The target is a halocyanin domain protein from Halobacteriales.

Target sequence: MLAATGSAVAAALAGCLGGGGPSATSDDWEYLEDGPDYGGWFDDTGNFEGTVDWTGRDSVTIDVGAGDDGRLFAPPAVRVDAGTTITWEWSGAGGPHNVVAEDGSFDSGSSTASGDATYEYTPESTGTYRYVCVPHESMGMVGAVDVV

Starting minibinder sequence: MEETKKKIKEILDKLEELVEKVFETKKKEEYEKEYKKYVKEIVKLTKDKKFLAYLYDAYGYFLSLDPNLPPDSEDNPALKEWKENIEKLRKLVE

In silico complex, binder last:
């Protein structure tokens, strides 16, 4: 395959590795029209645009350390079916992060700044689960999983 | 102003004492609640965004500590990063 300009374009796209994490948003996300009301939970979360509809999938991935400062979950709010495996993938940007549900239902443990870290959780009970990066919660690094 | 900076320095001293206890006892979870309390106390004393960013990163590195590593080990990167963030905080209140 001739990929000379494609390789240069791929290298140019990879050039954003210097400062921030992966993109805080995606054009591929479809948002619920009638998603949960989070009651101000995302007021300081700059990439919140609603709840991404990921129902019907076996597995989904959320980036940890997204955005220009690397201090966002992307997407920050998702709806999944019970039984969907959610994988959080650390970008290595924005300092040390973890994933901790407010009600204790999931907890990735110690925070890490590693770009190789992952954490998986498969929710089995319906409900809306709010979670945070504990050290960066006050900076708006929060998320939610709406399980139907 | 000077009283606020002095108070912050005293709290930073207490954070250093907690980190020492983590390695002396080889236990981190027993000190996490108290560490968080001190972070909240500092947040009440300053709204400086640059200061708060270093404070929250230090909190993240505290949560990253492996209490079984020697505190003087060259292979203790979370403690190294924690110390670097504390140094930046101290410079901002000198």
């Amino acid at each position: 395959m001739l990929a000379a300009t494609g390789s240069a374009v791929a290298a140019a796209l990879a050039g954003c590795l210097g400062g921030g994490g992966p993109s805080a948003t995606s054009d591929d996300w479809e948002y619920l029209e009638d998603g949960p009301d989070y009651g101000g939970w995302f007021d300081d979360t700059g990439n919140f645009e609603g709840t991404v509809d990921w129902t019907g999938r076996d597995s989904v991935t959320i980036d940890v350390g997204a955005g220009d400062d690397g201090r966002l979950f992307a997407p920050p709010a998702v709806r999944v079916d019970a039984g969907t495996t959610i994988t959080w993938e650390w970008s290595g940007a924005g300092g040390p992060h973890n994933v901790v549900a407010e009600d204790g239902s999931f907890d990735s443990g110690s925070s890490t700044a590693s770009g190789d870290a992952t954490y998986e959780y498969t929710p089995e009970s319906t409900g809306t689960y709010r979670y945070v990066c504990v050290p960066h919660e006050s900076m708006g690094m929060v998320g939610a999983v709406d399980v139907v | 102003m000077e009283e606020t900076k002095k108070k912050i320095k005293e709290i930073l001293d207490k954070l250093e004492e907690l980190v020492e206890k983590v390695f002396e006892t080889k236990k981190k979870e027993e000190y996490e609640k108290e560490y968080k309390k001190y972070v909240k106390e500092i947040v009440k004393l300053t709204k400086d965004k640059k200061f708060l960013a270093y404070l929250y990163d230090a909190y993240g590195y505290f949560l990253s500590l492996d209490p079984n590593l020697p505190p003087d080990s060259e292979d203790n990167p979370a403690l190294k990063e924690w110390k670097e963030n504390i140094e930046k905080l101290r410079k901002l209140v000198e």

All structures and effects on binding described here are computational predictions, not measurements.

## Round 1: Y56Q/G60I

Y56Q/G60I, applied to the starting binder, is predicted to yield a much looser binder of the target. Both positions lie on the binder's third helix, where Y56 packs against target helix residues S138 and M139, and the G60 backbone hydrogen-bonds to target loop residue S111. The variant has no reliable docked position. Glutamine gives up an aromatic surface, while isoleucine may crowd a spot where glycine allows a close approach.

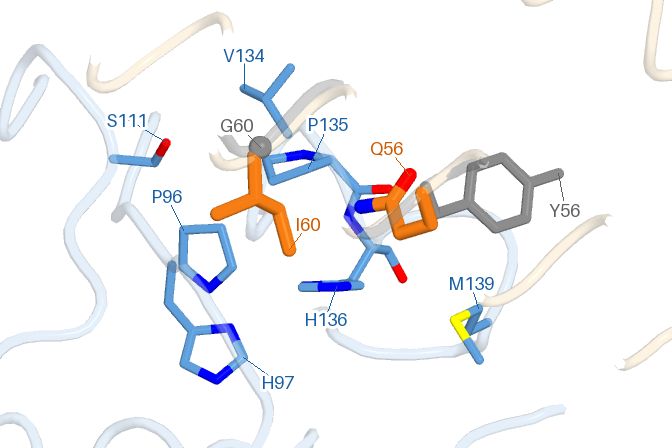
Y56Q/G60I is overlaid on the earlier pose, with old side chains in gray, new ones in orange and target residues, including P96, S111 and M139, in blue. The close-ups each come from a single predicted structure, whose polar contacts are dashed; a bond that most other predictions lack is treated as absent in the text.

## Round 2: Y56Q/G60L

In the Y56Q/G60L variant, the binder's predicted hold on the target is far weaker. Leucine branches farther from the backbone than isoleucine and generally suits helices better, yet again no credible complex forms. Bulk at position 60, loss of the Y56 ring, or both could be responsible.

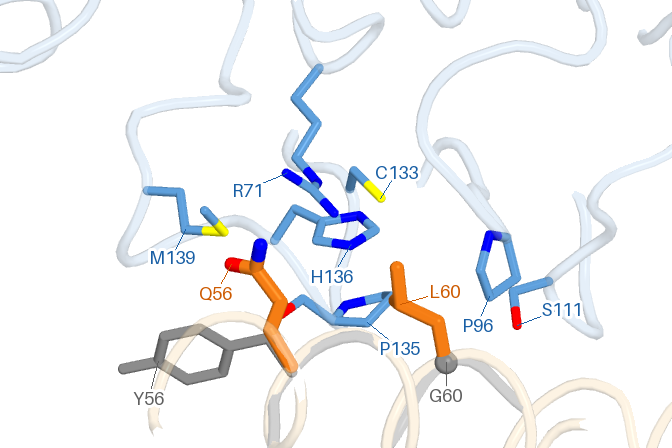
Y56Q/G60L is overlaid on the earlier pose near target P96, S111, P135 and M139.

## Round 3: Y59M/Y61L

The Y59M/Y61L variant is modelled as a much worse binder than the working design, still the starting sequence. Binder Y59 rests on target V134 and P135, and Y61 on P96 and A113; with both replaced, the pose becomes uncertain. Aromatic rings stack well against proline, so hydrophobicity alone may not be enough on these loops.

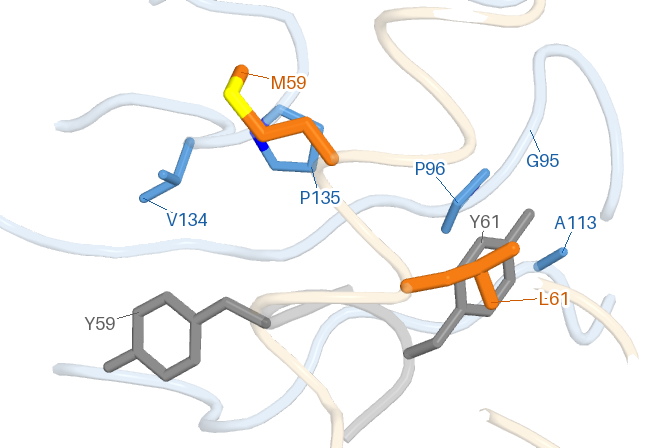
Y59M/Y61L is shown with target P96, A113, V134 and P135.

## Round 4: K28R/S64K

K28R/S64K yields a far looser binder in the prediction. K28, on the binder's second helix, hydrogen-bonds to target S110, while binder S64 bonds to both the side chain and backbone of target S111. Neither new residue can be placed reliably. Arginine retains lysine's charge and hydrogen-bonding ability, so the likelier problem is a long lysine where a short serine meets the loop.

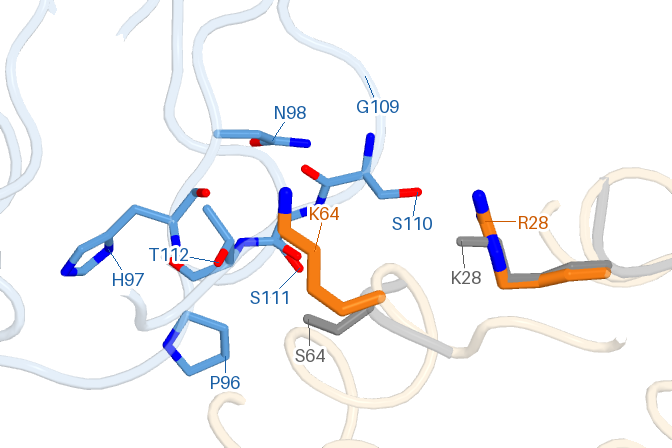
K28R/S64K is overlaid on the earlier pose near target N98, S110 and S111.

## Round 5: Y56V/S64R

With Y56V/S64R, the computed hold on the target is much weaker, and the binding arrangement is unresolved. Valine may be too short to cover target S138 and M139 as tyrosine does, and arginine again puts a long, charged side chain where serine bonds to target S111. Their effects cannot be separated.

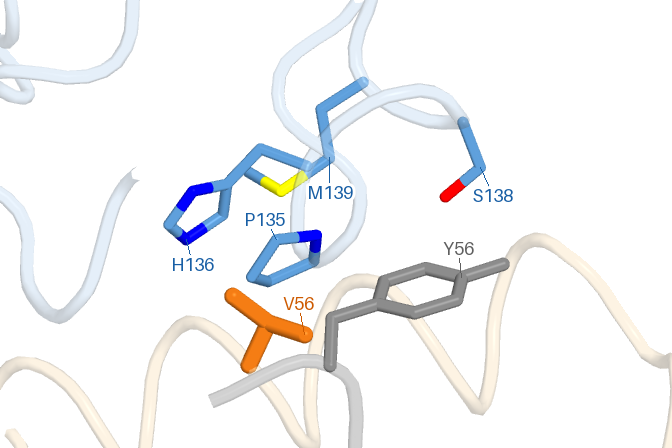
Y56V is shown with target P135, H136, S138 and M139.

## Round 6: L63Y/S64G

In the model, L63Y/S64G looks like a far worse binder than the working design. Binder L63 packs on target V134 and P135 and hydrogen-bonds through its backbone to target S110. The variant finds no dependable pose. Tyrosine may be too large for leucine's place, and glycine both removes the serine hydroxyl and tends to destabilize a helix.

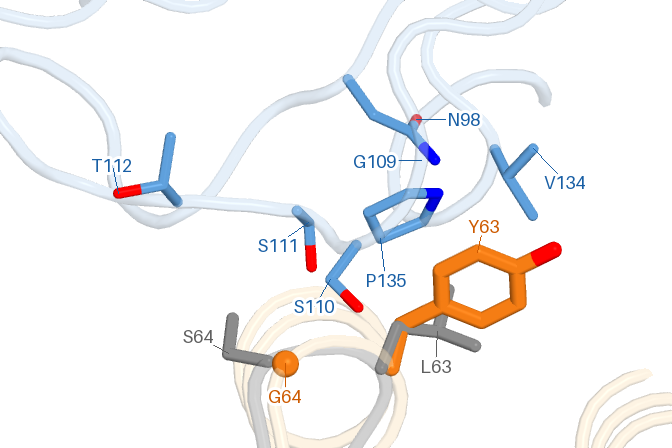
L63Y/S64G is shown with target S110, S111, V134 and P135.

## Round 7: A53R/L63M

A53R/L63M is expected to yield a looser binder. On the third helix, A53 only grazes target M139, whereas R53 brings a positive charge close to target R71. M63 keeps the backbone bond to target S110 but loses leucine's packing on V134 and P135. Charge repulsion and lost hydrophobic contact are both plausible costs.

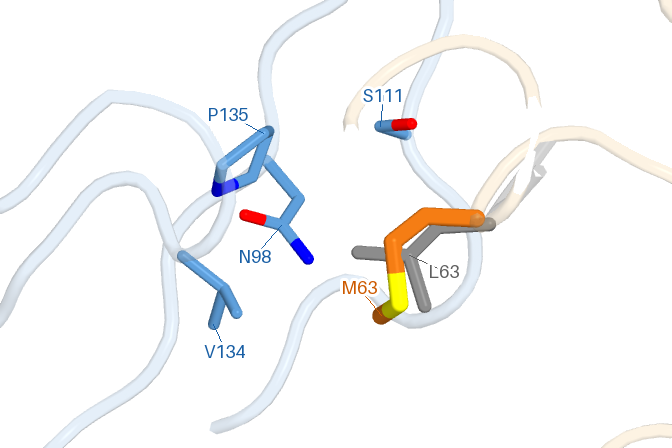
L63M is shown with target N98, S111, V134 and P135.

## Round 8: Y61W/S64A

In the Y61W/S64A variant, the predicted hold on the target is stronger, and this becomes the working design. W61 packs on target P96 and A113 as tyrosine does, presumably with a broader ring surface. A64 gives up serine's hydrogen bonds and only brushes target S110 and S111, but it is small and favors helices. Those bonds appear dispensable here, although neither mutation can claim the gain alone.

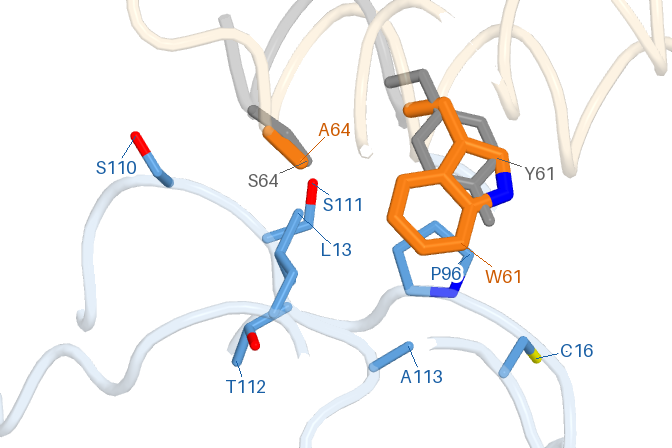
Y61W/S64A is shown with target P96, S110, S111 and A113.

## Round 9: I11L/K28R

The I11L/K28R variant is predicted to be a better binder than the working design, and both mutations are carried forward. Position 11, on the binder's first helix, has no lasting target contact before or after. R28 keeps the hydrogen bond to target S110, and binder L63 gains a backbone-to-backbone bond with target S111. A subtle reseating against this loop may explain the gain. Arginine's acceptance here also points to S64K as the problem in round 4.

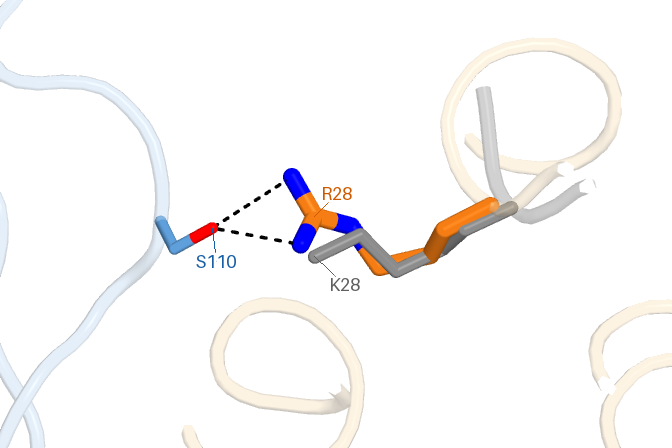
K28R is shown with target S110.

## Round 10: D57Y/A64H

D57Y/A64H, applied to the new working design, yields a much looser modelled binder. Binder D57 forms a salt bridge with R71, on a target strand, and a hydrogen bond with target H136, while A64 by now packs against target S111. The variant has no well-defined placement. Tyrosine cannot supply the negative charge, and histidine probably overfills position 64.

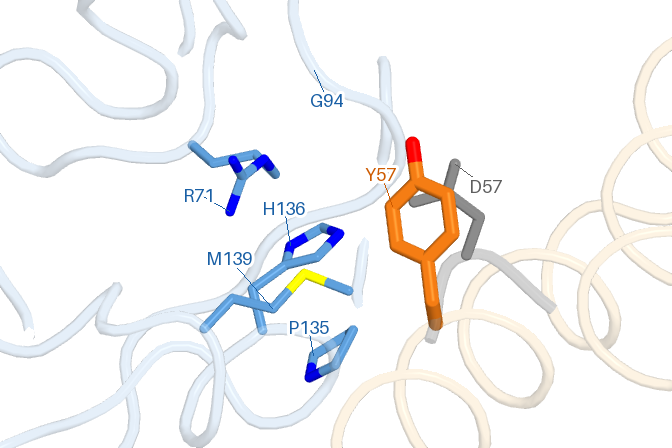
D57Y is shown with target R71, G94, H136 and M139.

## Round 11: G60V/L63K

With G60V/L63K, the binder's hold is computed to be far weaker, and no convincing pose remains. In the working design, G60 lightly touches target P96, S111 and P135, so even valine may push the helix away. Lysine at position 63 also brings a charge to the nonpolar V134 and P135 patch that leucine covers.

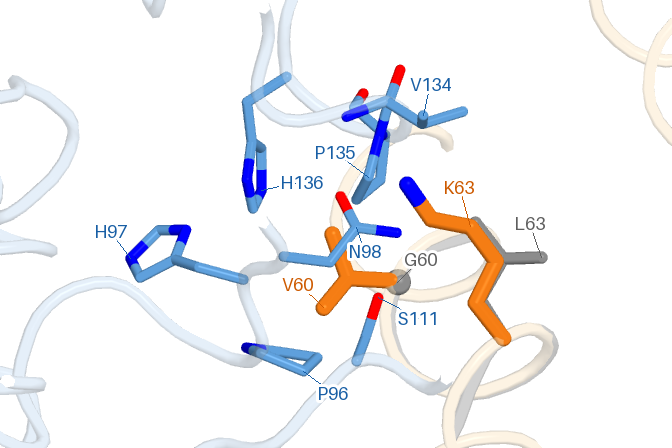
G60V/L63K is overlaid on the earlier pose near target P96, S111, V134 and P135.

## Round 12: Y56A/G60E

The Y56A/G60E variant looks, by prediction, like a much worse binder than the working design, with no settled position on the target. Alanine removes the ring that covers target S138 and M139. Glutamate adds both size and charge near target P96 and P135, where it would probably be poorly solvated.

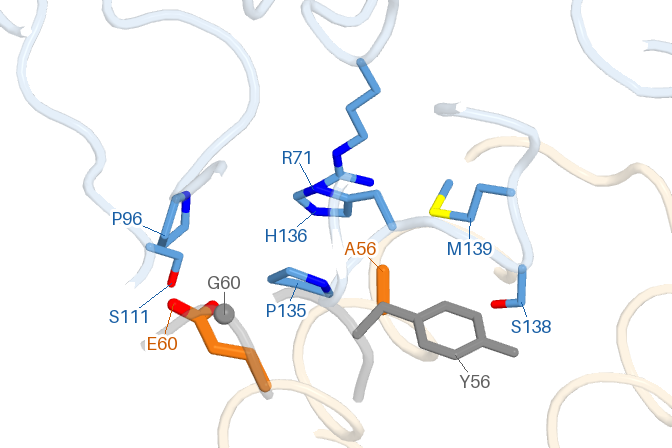
Y56A/G60E is shown with target P96, S111, P135, S138 and M139.

## Round 13: D57E/Y59F

D57E/Y59F is predicted to yield a far looser binder. E57 retains the salt bridge to target R71 but loses the hydrogen bond to H136. F59 still packs on target V134 and P135, and binder K36 even gains a salt bridge with target E137. Aspartate's shorter reach or tyrosine's hydroxyl may matter, but the contacts do not fully explain so large a drop.

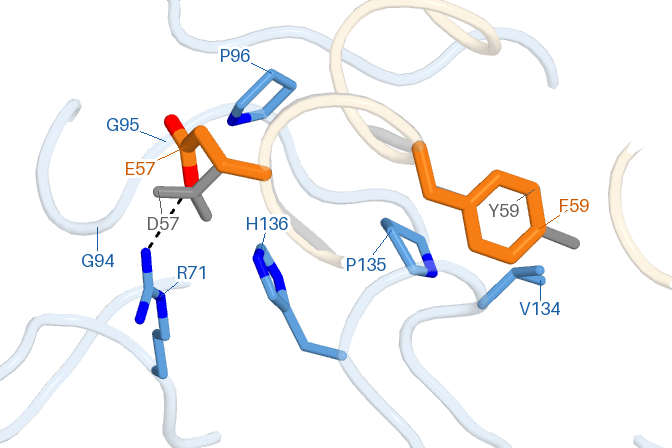
D57E/Y59F is shown with target R71, V134, P135 and H136.

## Round 14: L63F/A64S

In the L63F/A64S variant, the modelled hold is much weaker, and the docking is uncertain. The mutations replace the leucine on target V134 and P135 and the alanine against S111. Since serine at position 64 is compatible with the starting complex, suspicion falls mainly on phenylalanine, whose rigid ring may fit poorly, as proposed for tyrosine in round 6.

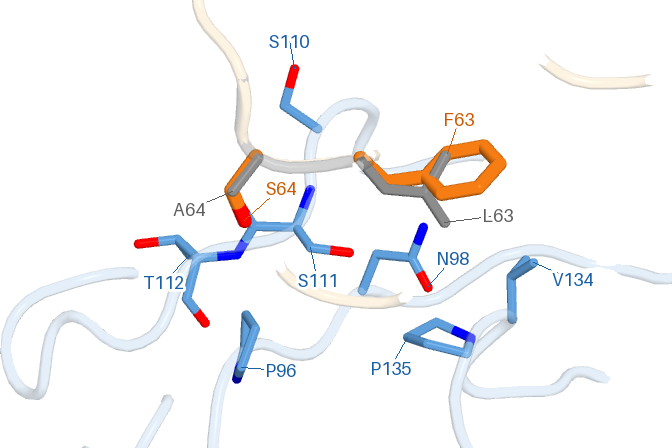
L63F/A64S is overlaid on the earlier pose near target S110, S111, V134 and P135.

## Round 15: G60T/W61M

G60T/W61M is computed to be a far worse binder than the working design and has no trustworthy pose. Threonine adds a branched side chain where glycine skims target P96, S111 and P135, and methionine removes the ring lying on P96 and A113. Either crowding or lost aromatic packing could account for this.

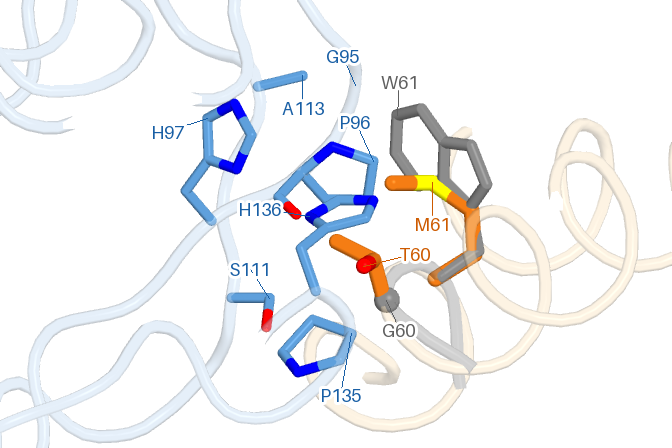
G60T/W61M is shown with target P96, S111, A113 and P135.

## Round 16: A53I/L55F

A53I/L55F yields a tighter predicted binder, and both mutations are kept. Where alanine grazes only target M139, I53 lightly touches R71 as well, without the like charge that arginine brings. Position 55, also on the third helix, makes no consistent target contact as leucine or phenylalanine. Better packing within the binder is possible, but these faint contacts leave the gain largely unexplained.

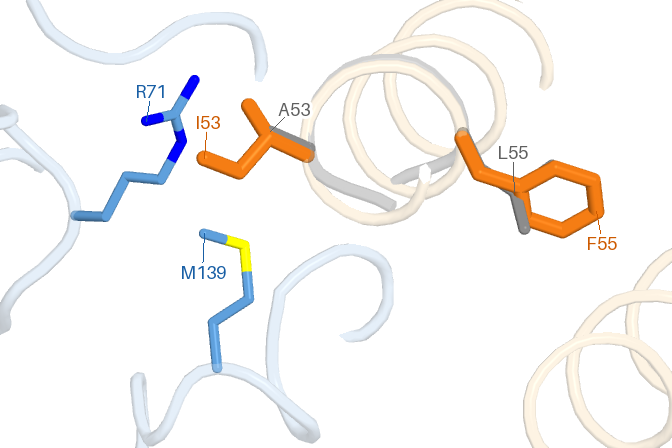
A53I/L55F is shown with target R71 and M139.

## The final design

The best design overall carries I11L/K28R/A53I/L55F/Y61W/S64A. It is predicted to bind far better than the starting design, and its interface is modelled with confidence.

Final sequence: MEETKKKIKELLDKLEELVEKVFETKKREEYEKEYKKYVKEIVKLTKDKKFLIYFYDAYGWFLALDPNLPPDSEDNPALKEWKENIEKLRKLVE

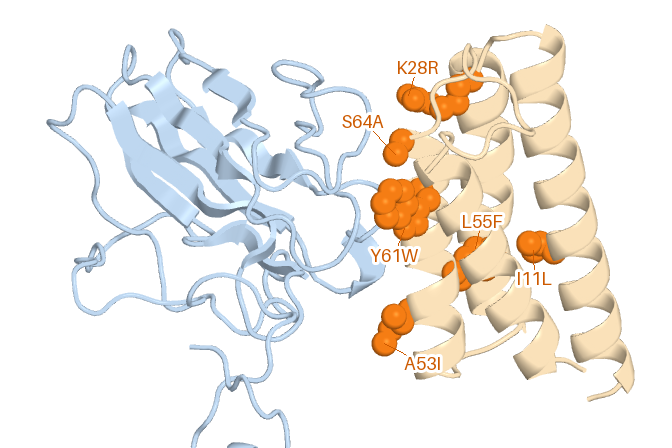
The final complex is shown with the target in pale blue, the binder in pale orange and the side chains that differ from the start as orange spheres.

## What the target wants from a binder

The predictions favor a helix that lies close against the target's loops and covers their nonpolar patches. Binder Y56 packs on target S138 and M139, Y59 and L63 share V134 and P135, and an aromatic residue at position 61, tryptophan in the best design, covers P96 and A113. The favored polar anchors are binder D57, which engages target R71 and H136, R28 with target S110, and the L63 backbone with that of target S111. Close approach appears to call for glycine at position 60 and a small residue, alanine or serine, at 64, while position 53 accepts a nonpolar one.

The predictions disfavor any of the tested side chains at binder position 60, bulky residues at 64, loss of the rings at 56, 59 and 61, replacement of D57 or L63, and positive charge beside target R71. Because the mutations come in pairs, these preferences are inferences from recurring patterns, not the isolated effects of single residues.